The target was an RNase H family protein from Nitrobacteraceae.

Target sequence: MDNWYPEQPPRFVDAGEFEAVIYASDRPENSGAPGHSYAAFAIRRKGSTAYEIAAVGSDGDSEEYRGYAAAAVGAVEALSHKSKIVIRSHHKTIVSVFNDWMPGWKKNGWKRRNKQPIAAVEILQRFDAIVAERNIDVEPFECVAKDDPQFKAVFDRLAQKIDSMAKRDKP

Starting binder sequence: MKNLTREEREKMQKELDPAFDKYDAAAERGDEKAMEKAKAEIRKVIEKFYGPEEVEYYFKGLFYD

Computed backbone of the complex, before any changes:
């Protein structure tokens, strides 16, 4: 159950400490083909000034946090074994999913106590599997505002990347 | 939204775990009074770390959604 990427995604062959910002489109007019939508992530080594920006494709429905989860998978798929990463998002729900809710869901066999399904559970499981397999140290996700002066430029670049991919898909 | 540190999250989880263990044991034996007491303990842990305004948001995600 792999992410699909419209372009070659970044890959860091050496272990290191990284930081990423994730973003997903919630506007259908930014989709390329019908039933497709994009998310994106920006990733860099801690201490670098420049981000590498990549899109992640989604087929069909954009449920709640599905795009954000796919972008988070993209960020950890870029990493070598024993790397460390902090992932940032403006989306409160995806931050709470990874920080507060997913640990309990894992412990309970990926089920909620009310037996309702977990949205995008297969993507969350993919994230967890990559992190476990590669022994990646994922720091708590950070919720940051879209207009935070420190992050506004990278959020703008992520939005532009998503729009660019949608335009590429149009004839 | 408050960004808890790794240390704060580990501490919160160490406090949550026994409360969930109590809830699960009570549920297995059908003790509804003990189940509600465990839920109250869980709410108090959330309140301690996130504050009173966030309690129901995080409680819902941990139990229902």
């Amino acid at each position: 159950m792999d992410n699909w990427y419209p372009e070659q995604p970044p890959r860091f062959v050496d272990a290191g400490e990284f930081e990423a910002v994730i973003y997903a489109s919630d506007r259908p007019e930014n989709s390329g083909a019908p039933g497709h939508s994009y998310a994106a992530f920006a990733i860099r080594r801690k201490g670098s000034t420049a981000y590498e920006i990549a899109a992640v494709g989604s087929d069909g429905d954009s449920e709640e946090y599905r795009g954000y989860a796919a972008a988070a998978v993209g960020a950890v798929e870029a990493l070598s074994h024993k790397s460390k990463i902090v992932i940032r998002s403006h989306h409160k729900t995806i931050v709470s999913v990874f920080n507060d809710w997913m640990p309990g869901w894992k412990k309970n066999g990926w089920k909620r106590r009310n037996k309702q399904p977990i949205a995008a559970v297969e993507i969350l499981q993919r994230f967890d599997a990559i992190v476990a397999e590669r022994n990646i140290d994922v720091e708590p996700f950070e919720c940051v505002a879209k207009d935070d002066p420190q992050f506004k430029a990278v959020f703008d670049r992520l939005a532009q990347k998503i729009d660019s991919m949608a335009k590429r898909d149009k004839p | 939204m408050k960004n808890l540190t790794r240390e704060e999250r580990e501490k919160m989880q160490k406090e949550l775990d026994p409360a969930f263990d109590k809830y699960d044991a009570a549920a297995e034996r059908g003790d509804e009074k003990a189940m509600e007491k465990a839920k109250a303990e869980i709410r108090k842990v959330i309140e301690k770390f996130y504050g009173p305004e966030e309690v129901e948001y995080y409680f819902k995600g941990l139990f229902y959604d």

All structures and binding effects here were computed rather than measured, and may be mistaken.

## Variant 1: position 6

Changing Arg6 to Phe, in the binder's first helix, was predicted to be damaging. The arginine had formed a salt bridge with the target's Asp137 and rested against Pro140. With phenylalanine, the binder could not be placed reliably. A ring could cover a proline but cannot pair with a carboxylate, so the lost charge was a likely cause. The starting design remained the incumbent.

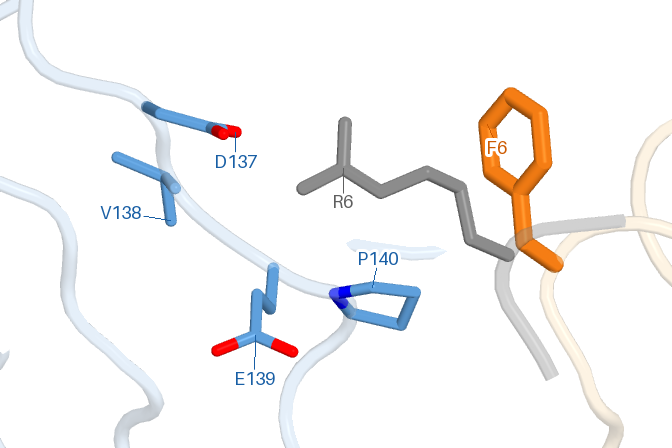
Arg6 to Phe is shown near target Asp137 and Pro140, with the old side chain gray, the new one orange and target residues blue. Dashes in these pictures mark polar contacts in a single prediction; a bond that most other predictions lack is treated as absent in the text.

## Variant 2: positions 1, 20 and 23

Met1 to Leu, Phe20 to Glu and Tyr23 to Asp were together predicted to be tolerated. Met1 had lain against the target's Lys92, Val95 and Cys143, whereas leucine only grazed Cys143. Both first-helix rings had packed on target Arg113, which Glu20 did not steadily reach and Asp23 merely brushed. Those contacts seemed dispensable in this combination, but without a gain the incumbent stayed.

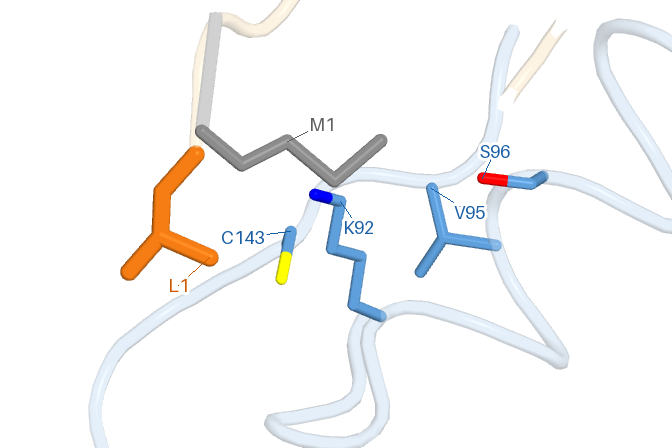
Met1 to Leu is shown with target Lys92, Val95, Ser96 and Cys143.

## Variant 3: positions 50 and 64

Pairing Tyr50 to Thr with Tyr64 to Gly left the score essentially level. Threonine, in the second helix, gave up the tyrosine's hydrogen bond and packing with target Asp100, while binder Tyr58 gained a hydrogen bond there, perhaps compensating. In the tail, Gly64 lost the contact with target Arg112 but kept a backbone hydrogen bond to Asn114, which needs no side chain. Neither substitution was retained.

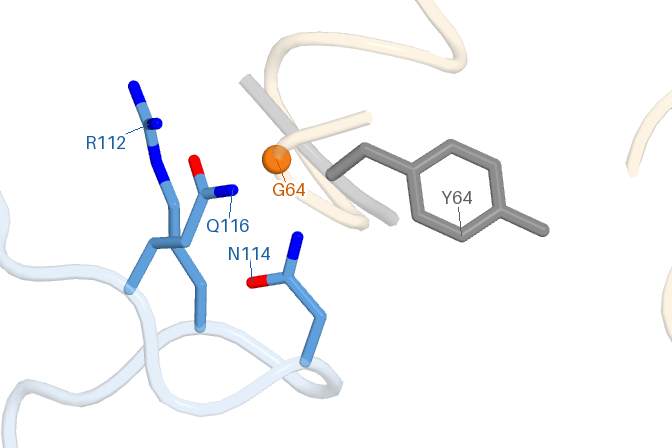
Tyr64 to Gly is shown with target Arg112, Asn114 and Gln116.

## Variant 4: position 3

Asn3 to Gln proved superior by the score and became the incumbent. This N-terminal loop residue kept its hydrogen bond to the backbone of target Cys143, while its packing moved from Glu142 to Cys143. Farther away, binder Tyr57, Gly61 and Phe63 gained hydrogen bonds to target Ser96, Trp105 and Asn114, respectively. The longer amide may have reached the target's strand while letting the third helix settle better.

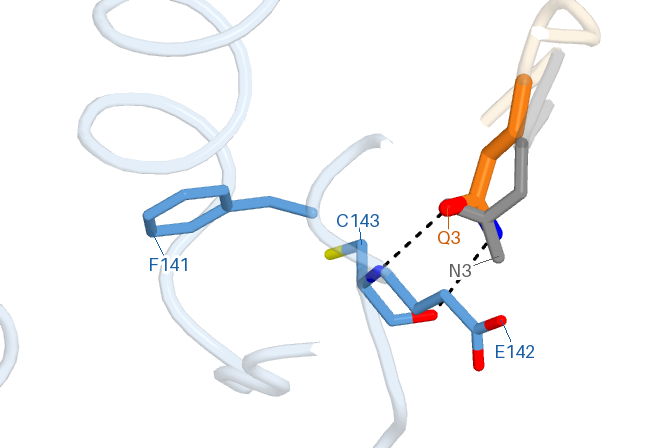
Asn3 to Gln is shown with target Phe141, Glu142 and Cys143.

## Variant 5: positions 9 and 17

Arg9 to Asn with Asp17 to Lys was predicted to be severely damaging. In the incumbent's first helix, Arg9 had paired with target Asp100 and packed on Asn99 and Pro140, while Asp17 had paired with Lys107. The variant yielded no trustworthy binding arrangement and was dropped. Removing one charge and reversing the other plausibly spoiled the electrostatic match, though their effects could not be separated.

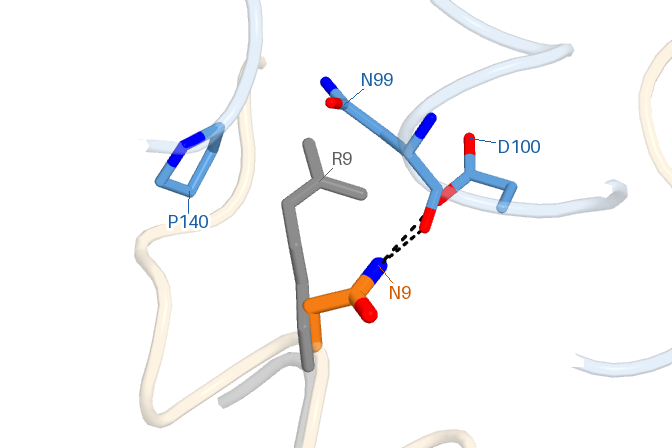
Arg9 to Asn is shown with target Asn99, Asp100 and Pro140.

## Variant 6: positions 20 and 50

The variant carrying Phe20 to Ile and Tyr50 to Arg was inferior by the score. Isoleucine scarcely reached target Arg113, where the ring had packed. Arg50 replaced the tyrosine's hydrogen bond and packing on target Asp100 with a salt bridge, and binder Glu54 lost its pairing with target Lys92. Even with another new salt bridge, from binder Asp21 to target Lys107, it did not displace the incumbent.

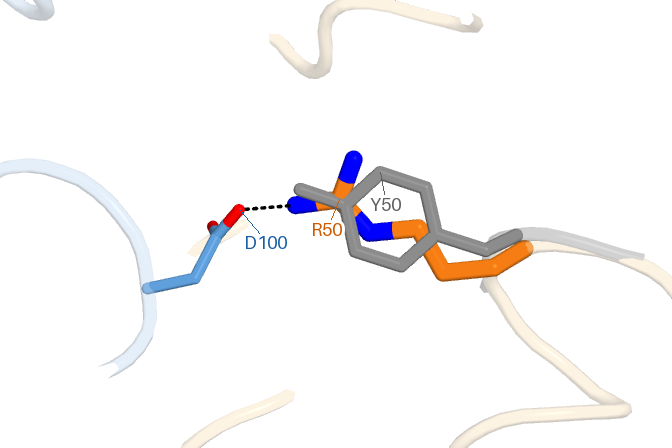
Tyr50 to Arg is shown with target Asp100.

## Variant 7: positions 50, 57 and 64

Tyr50 to Gly, Tyr57 to Phe and Tyr64 to Gly made little difference to the score. Gly50 left target Asp100, and Gly64 kept only its backbone bond to Asn114. In the third helix, Phe57 lost the hydroxyl that had bonded to target Ser96 but still packed on Lys92, Ser96 and Trp101, suggesting that the ring did most of the work. The incumbent was unchanged.

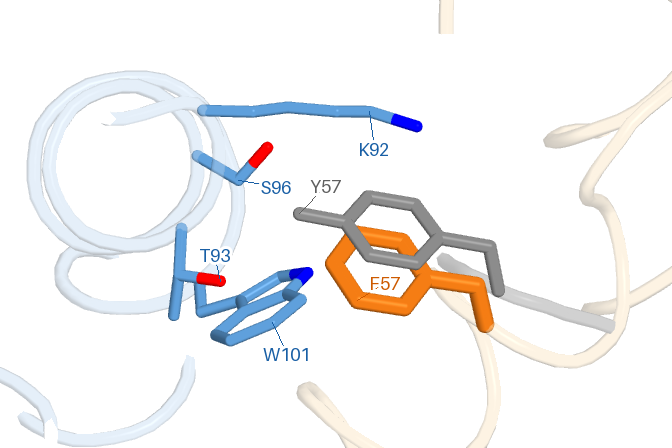
Tyr57 to Phe is shown with target Lys92, Thr93, Ser96 and Trp101.

## Variant 8: positions 58 and 62

Tyr58 to Leu together with Leu62 to Phe was predicted to be strongly advantageous. Both lay in the third helix. Leu58 kept the packing on target Asp100 and the backbone hydrogen bond to Trp101, and now packed on that tryptophan too. Phe62 preserved the leucine's contact with Trp101 and added a backbone-to-backbone hydrogen bond with target Arg113. A better nonpolar fit around the indole was a reasonable explanation, although neither substitution could be credited alone. Both entered the incumbent.

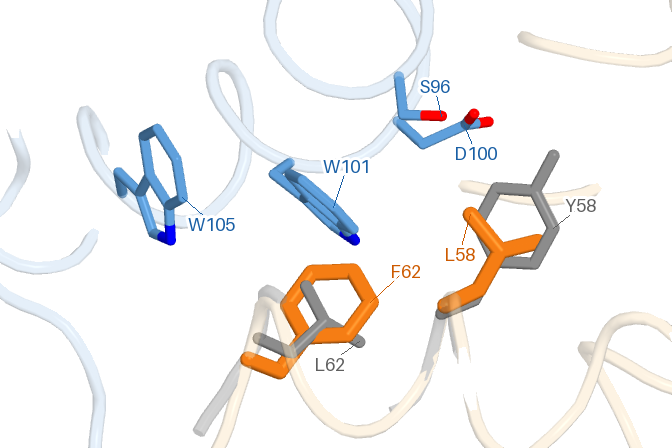
Leu62 to Phe and Tyr58 to Leu are shown with target Ser96, Asp100, Trp101 and Trp105.

## Variant 9: positions 58 and 65

Leu58 to Ile plus Asp65 to Arg came out far inferior by the score and was discarded. Isoleucine retained the backbone bond to target Trp101 but no longer packed on it or Asp100. The terminal Asp65 had only skimmed target Arg112 and Asn114; arginine instead paired with target Glu64, and binder Tyr57 shifted from target Ser96 to Thr93. Either branching close to the helix backbone or the reversed tail charge could have pulled the binder out of position.

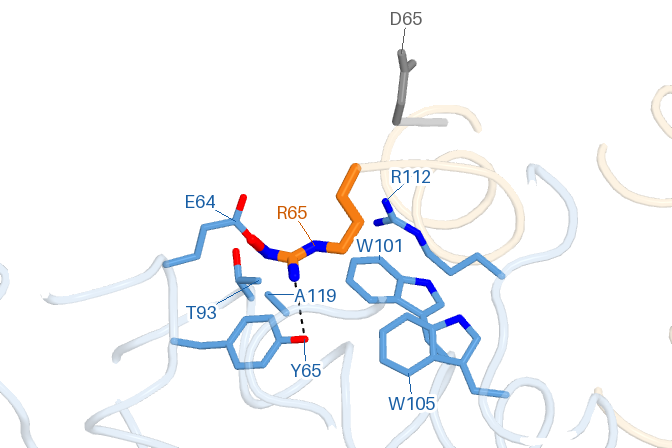
Asp65 to Arg is shown with target residues including Glu64, Trp101 and Arg112, with the old binder laid onto the new pose.

## Variant 10: positions 24 and 61

For Asp24 to Met with Gly61 to Ala, the prediction was heavy damage. Methionine lost the first helix's salt bridge to target Arg113, and binder Phe20 also came off that arginine. Gly61 had bonded through its backbone to target Trp105, whereas alanine packed on Thr93 instead. Even a methyl group may have obstructed the third helix's close approach, but the lost charge was another candidate. The incumbent stood.

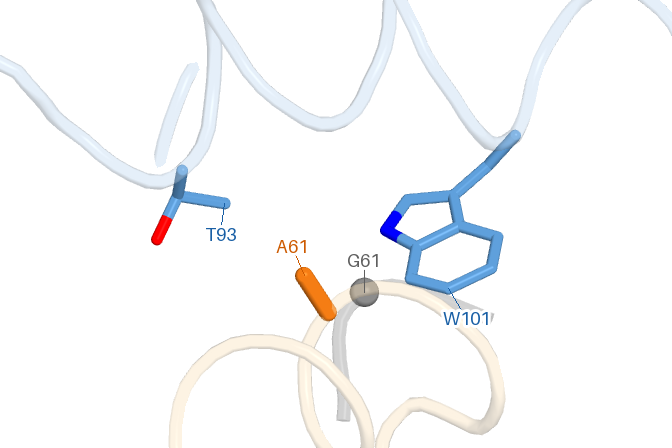
Gly61 to Ala is shown with target Thr93 and Trp101, with the old binder laid onto the new pose.

## Variant 11: positions 9 and 24

Arg9 to Thr and Asp24 to Asn gave a design inferior to the incumbent by the score. Arg9 had bonded to the backbone of target Asn99 and packed on Asn99 and Pro140, which the short threonine hardly reached. Asn24 kept aspartate's shape but lost the salt bridge to target Arg113. Reach at one site and charge at the other may both have mattered, and neither change was kept.

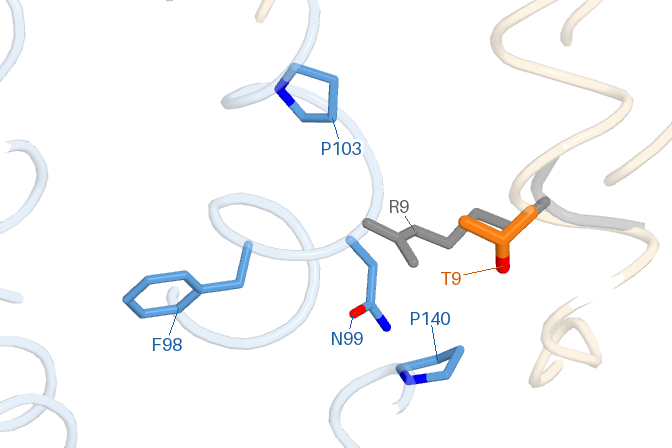
Arg9 to Thr is shown with target Phe98, Asn99, Pro103 and Pro140.

## Variant 12: positions 18, 54 and 64

The combination of Pro18 to Val, Glu54 to Phe and Tyr64 to Gly was predicted to be advantageous. Position 18 had no stable target contact either way. Phe54 gave up a salt bridge to target Lys92, and Gly64 lost backbone bonds to Arg112 and Asn114, so direct contacts did not explain the gain. However, binder Gln13 now bonded to the backbone of target Asp100, and Asp17 packed on Lys107. Removing a proline may have helped the first helix lie along the target, but this was not tested alone. The incumbent took on all three.

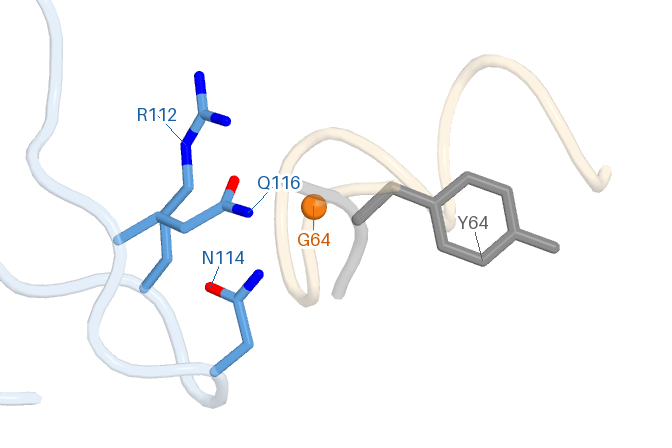
Tyr64 to Gly is shown with target Arg112, Asn114 and Gln116.

## Variant 13: position 50

On its own, Tyr50 to Arg was inferior by the score and was rejected. Arginine again made a salt bridge with target Asp100, but binder Gln13 lost its bond to that residue's backbone and Tyr57 lost its bond to Ser96. Since threonine and glycine had been tolerated in combinations, disruption by the long, charged arginine seemed likelier than a strict need for tyrosine.

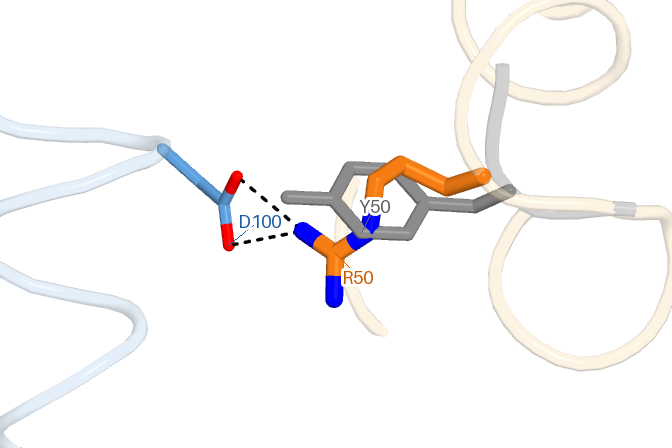
Tyr50 to Arg is shown beside target Asp100.

## Variant 14: positions 12 and 20

Met12 to Leu alongside Phe20 to Ile was predicted to be highly damaging. Position 12 only grazed target Asp100 with either residue. Ile20 largely let go of target Arg113, the Gln13 bond to Asp100 disappeared, and Asp17 stopped packing on Lys107. Glutamate at position 20 had been tolerated in another combination, so losing the ring was not a sufficient explanation. The branched isoleucine, or Leu12, may have unsettled the first helix. The incumbent was kept.

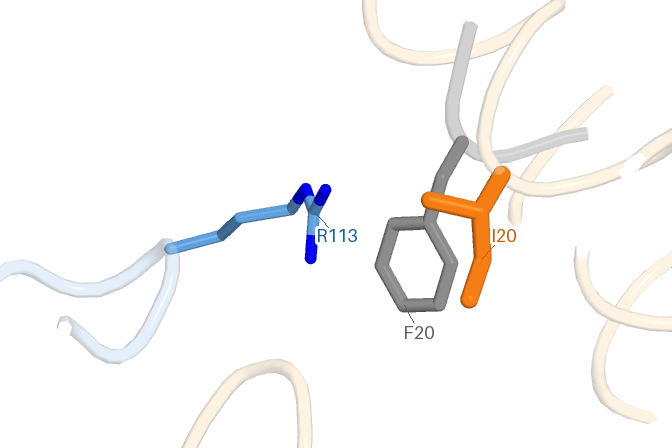
Phe20 to Ile is shown with target Arg113.

## Variant 15: positions 28, 34 and 50

Glu28 to Lys, Ala34 to Gly and Tyr50 to Arg were jointly inferior by the score. Positions 28 and 34 made no lasting target contact before or after. Arg50 paired with target Asp100, and the same Gln13 and Tyr57 hydrogen bonds vanished as when it was tried alone. That made arginine the probable cause, and nothing was carried forward.

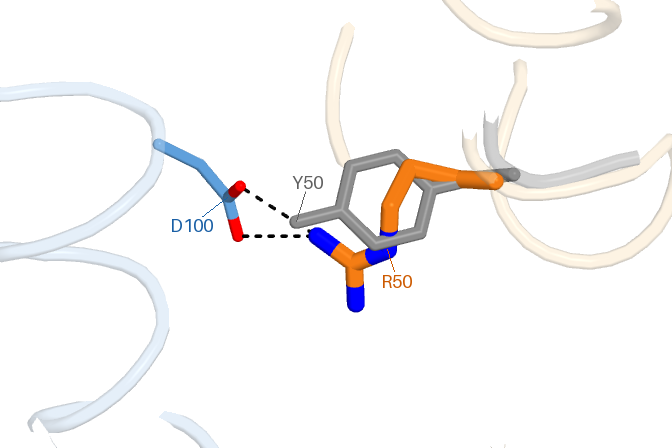
Tyr50 to Arg is shown next to target Asp100.

## Variant 16: positions 17, 24 and 65

Damage was predicted for Asp17 to Ser, Asp24 to Glu and Asp65 to Ala together. Serine reduced the salt bridge and packing with target Lys107 to a hydrogen bond. Glu24 preserved the pairing with target Arg113, and Ala65 lost only faint contacts. Binder Arg9 also lost its salt bridge to target Asp100. The missing charge at position 17 was a plausible but unproven cause, and the incumbent remained.

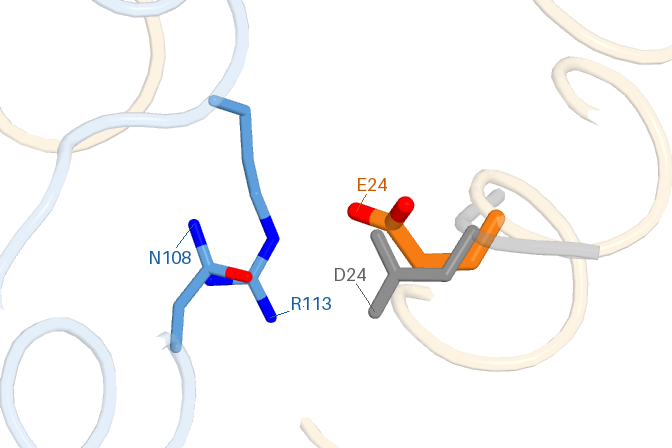
Asp24 to Glu is shown with target Asn108 and Arg113.

## Variant 17: position 34

Ala34 to Gly alone was predicted to be tolerated. This second-helix position had no steady contact with the target in either form, and glycine's greater flexibility carried no evident cost. The result supported blaming Arg50 in variant 15. The incumbent kept its alanine.

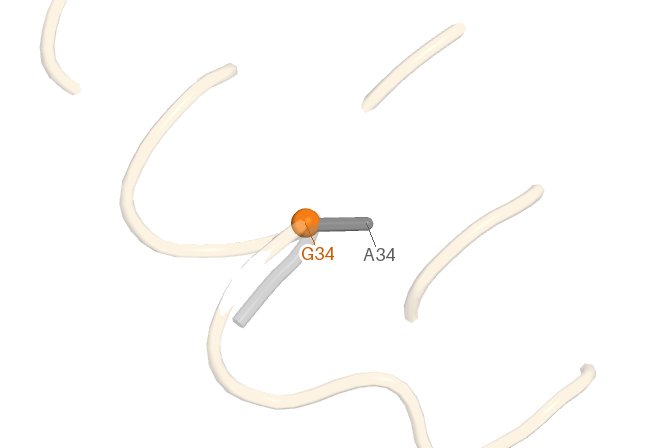
Ala34 to Gly is shown, with no target residue close enough to be drawn.

## Variant 18: position 62

With Phe62 to Tyr, the score was about the same. Tyrosine kept the packing on target Trp101 and the backbone bond with Arg113, and added a hydrogen bond to the backbone of Asp100. The new bond may only have repaid the cost of taking the hydroxyl away from water. Phenylalanine was retained.

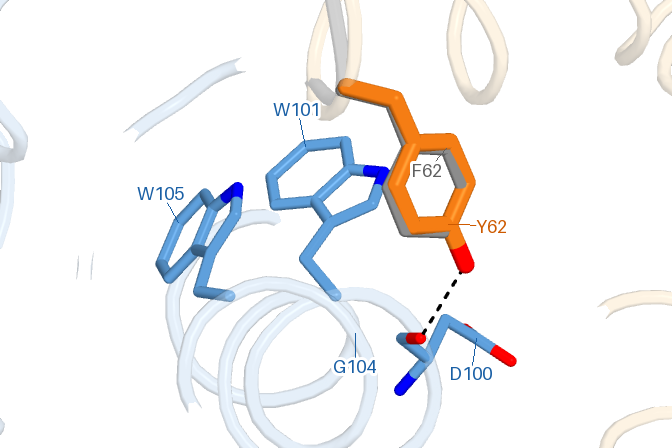
Phe62 to Tyr is shown with target Asp100, Trp101, Gly104 and Trp105.

## The final design

The best design was variant 12, far superior to the start by the score and with a confidently predicted interface. It carried Asn3 to Gln, Pro18 to Val, Glu54 to Phe, Tyr58 to Leu, Leu62 to Phe and Tyr64 to Gly.

Final binder sequence: MKQLTREEREKMQKELDVAFDKYDAAAERGDEKAMEKAKAEIRKVIEKFYGPEFVEYLFKGFFGD

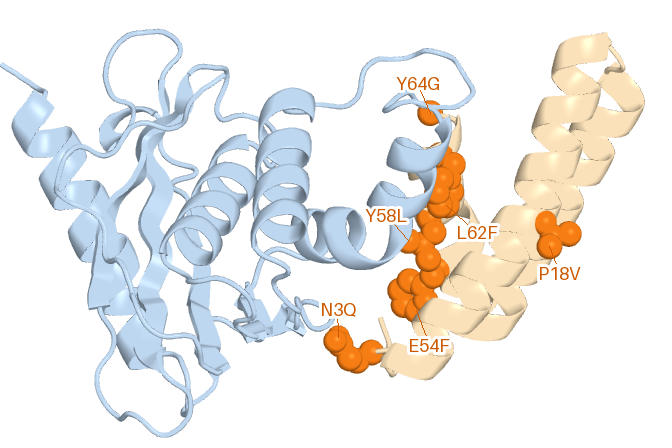
The final complex is shown with the target pale blue, the binder pale orange and side chains that differ from the start as orange spheres.

## What the predictions favored

The predictions favored a close nonpolar fit around target Trp101, with an aromatic ring at binder position 57, leucine at 58, and phenylalanine or tyrosine at 62. Gly61 and Phe63 supplied backbone hydrogen bonds to target Trp105 and Asn114.

Around that patch, they favored complementary charges along the binder's first helix: Arg6 for target Asp137, Arg9 for Asp100, Asp17 for Lys107 and Asp24 for Arg113. Only Arg6 was tested alone. Glutamine was preferred at binder position 3, beside the target's strand, while the tail needed no side chain at 64.

The clearest things to avoid were phenylalanine at binder position 6 and arginine at 50, despite the latter's salt bridge. Isoleucine at 20 or 58, alanine at 61, arginine at 65 and removal of the first helix's paired charges were also disfavored, though that evidence came from combined substitutions.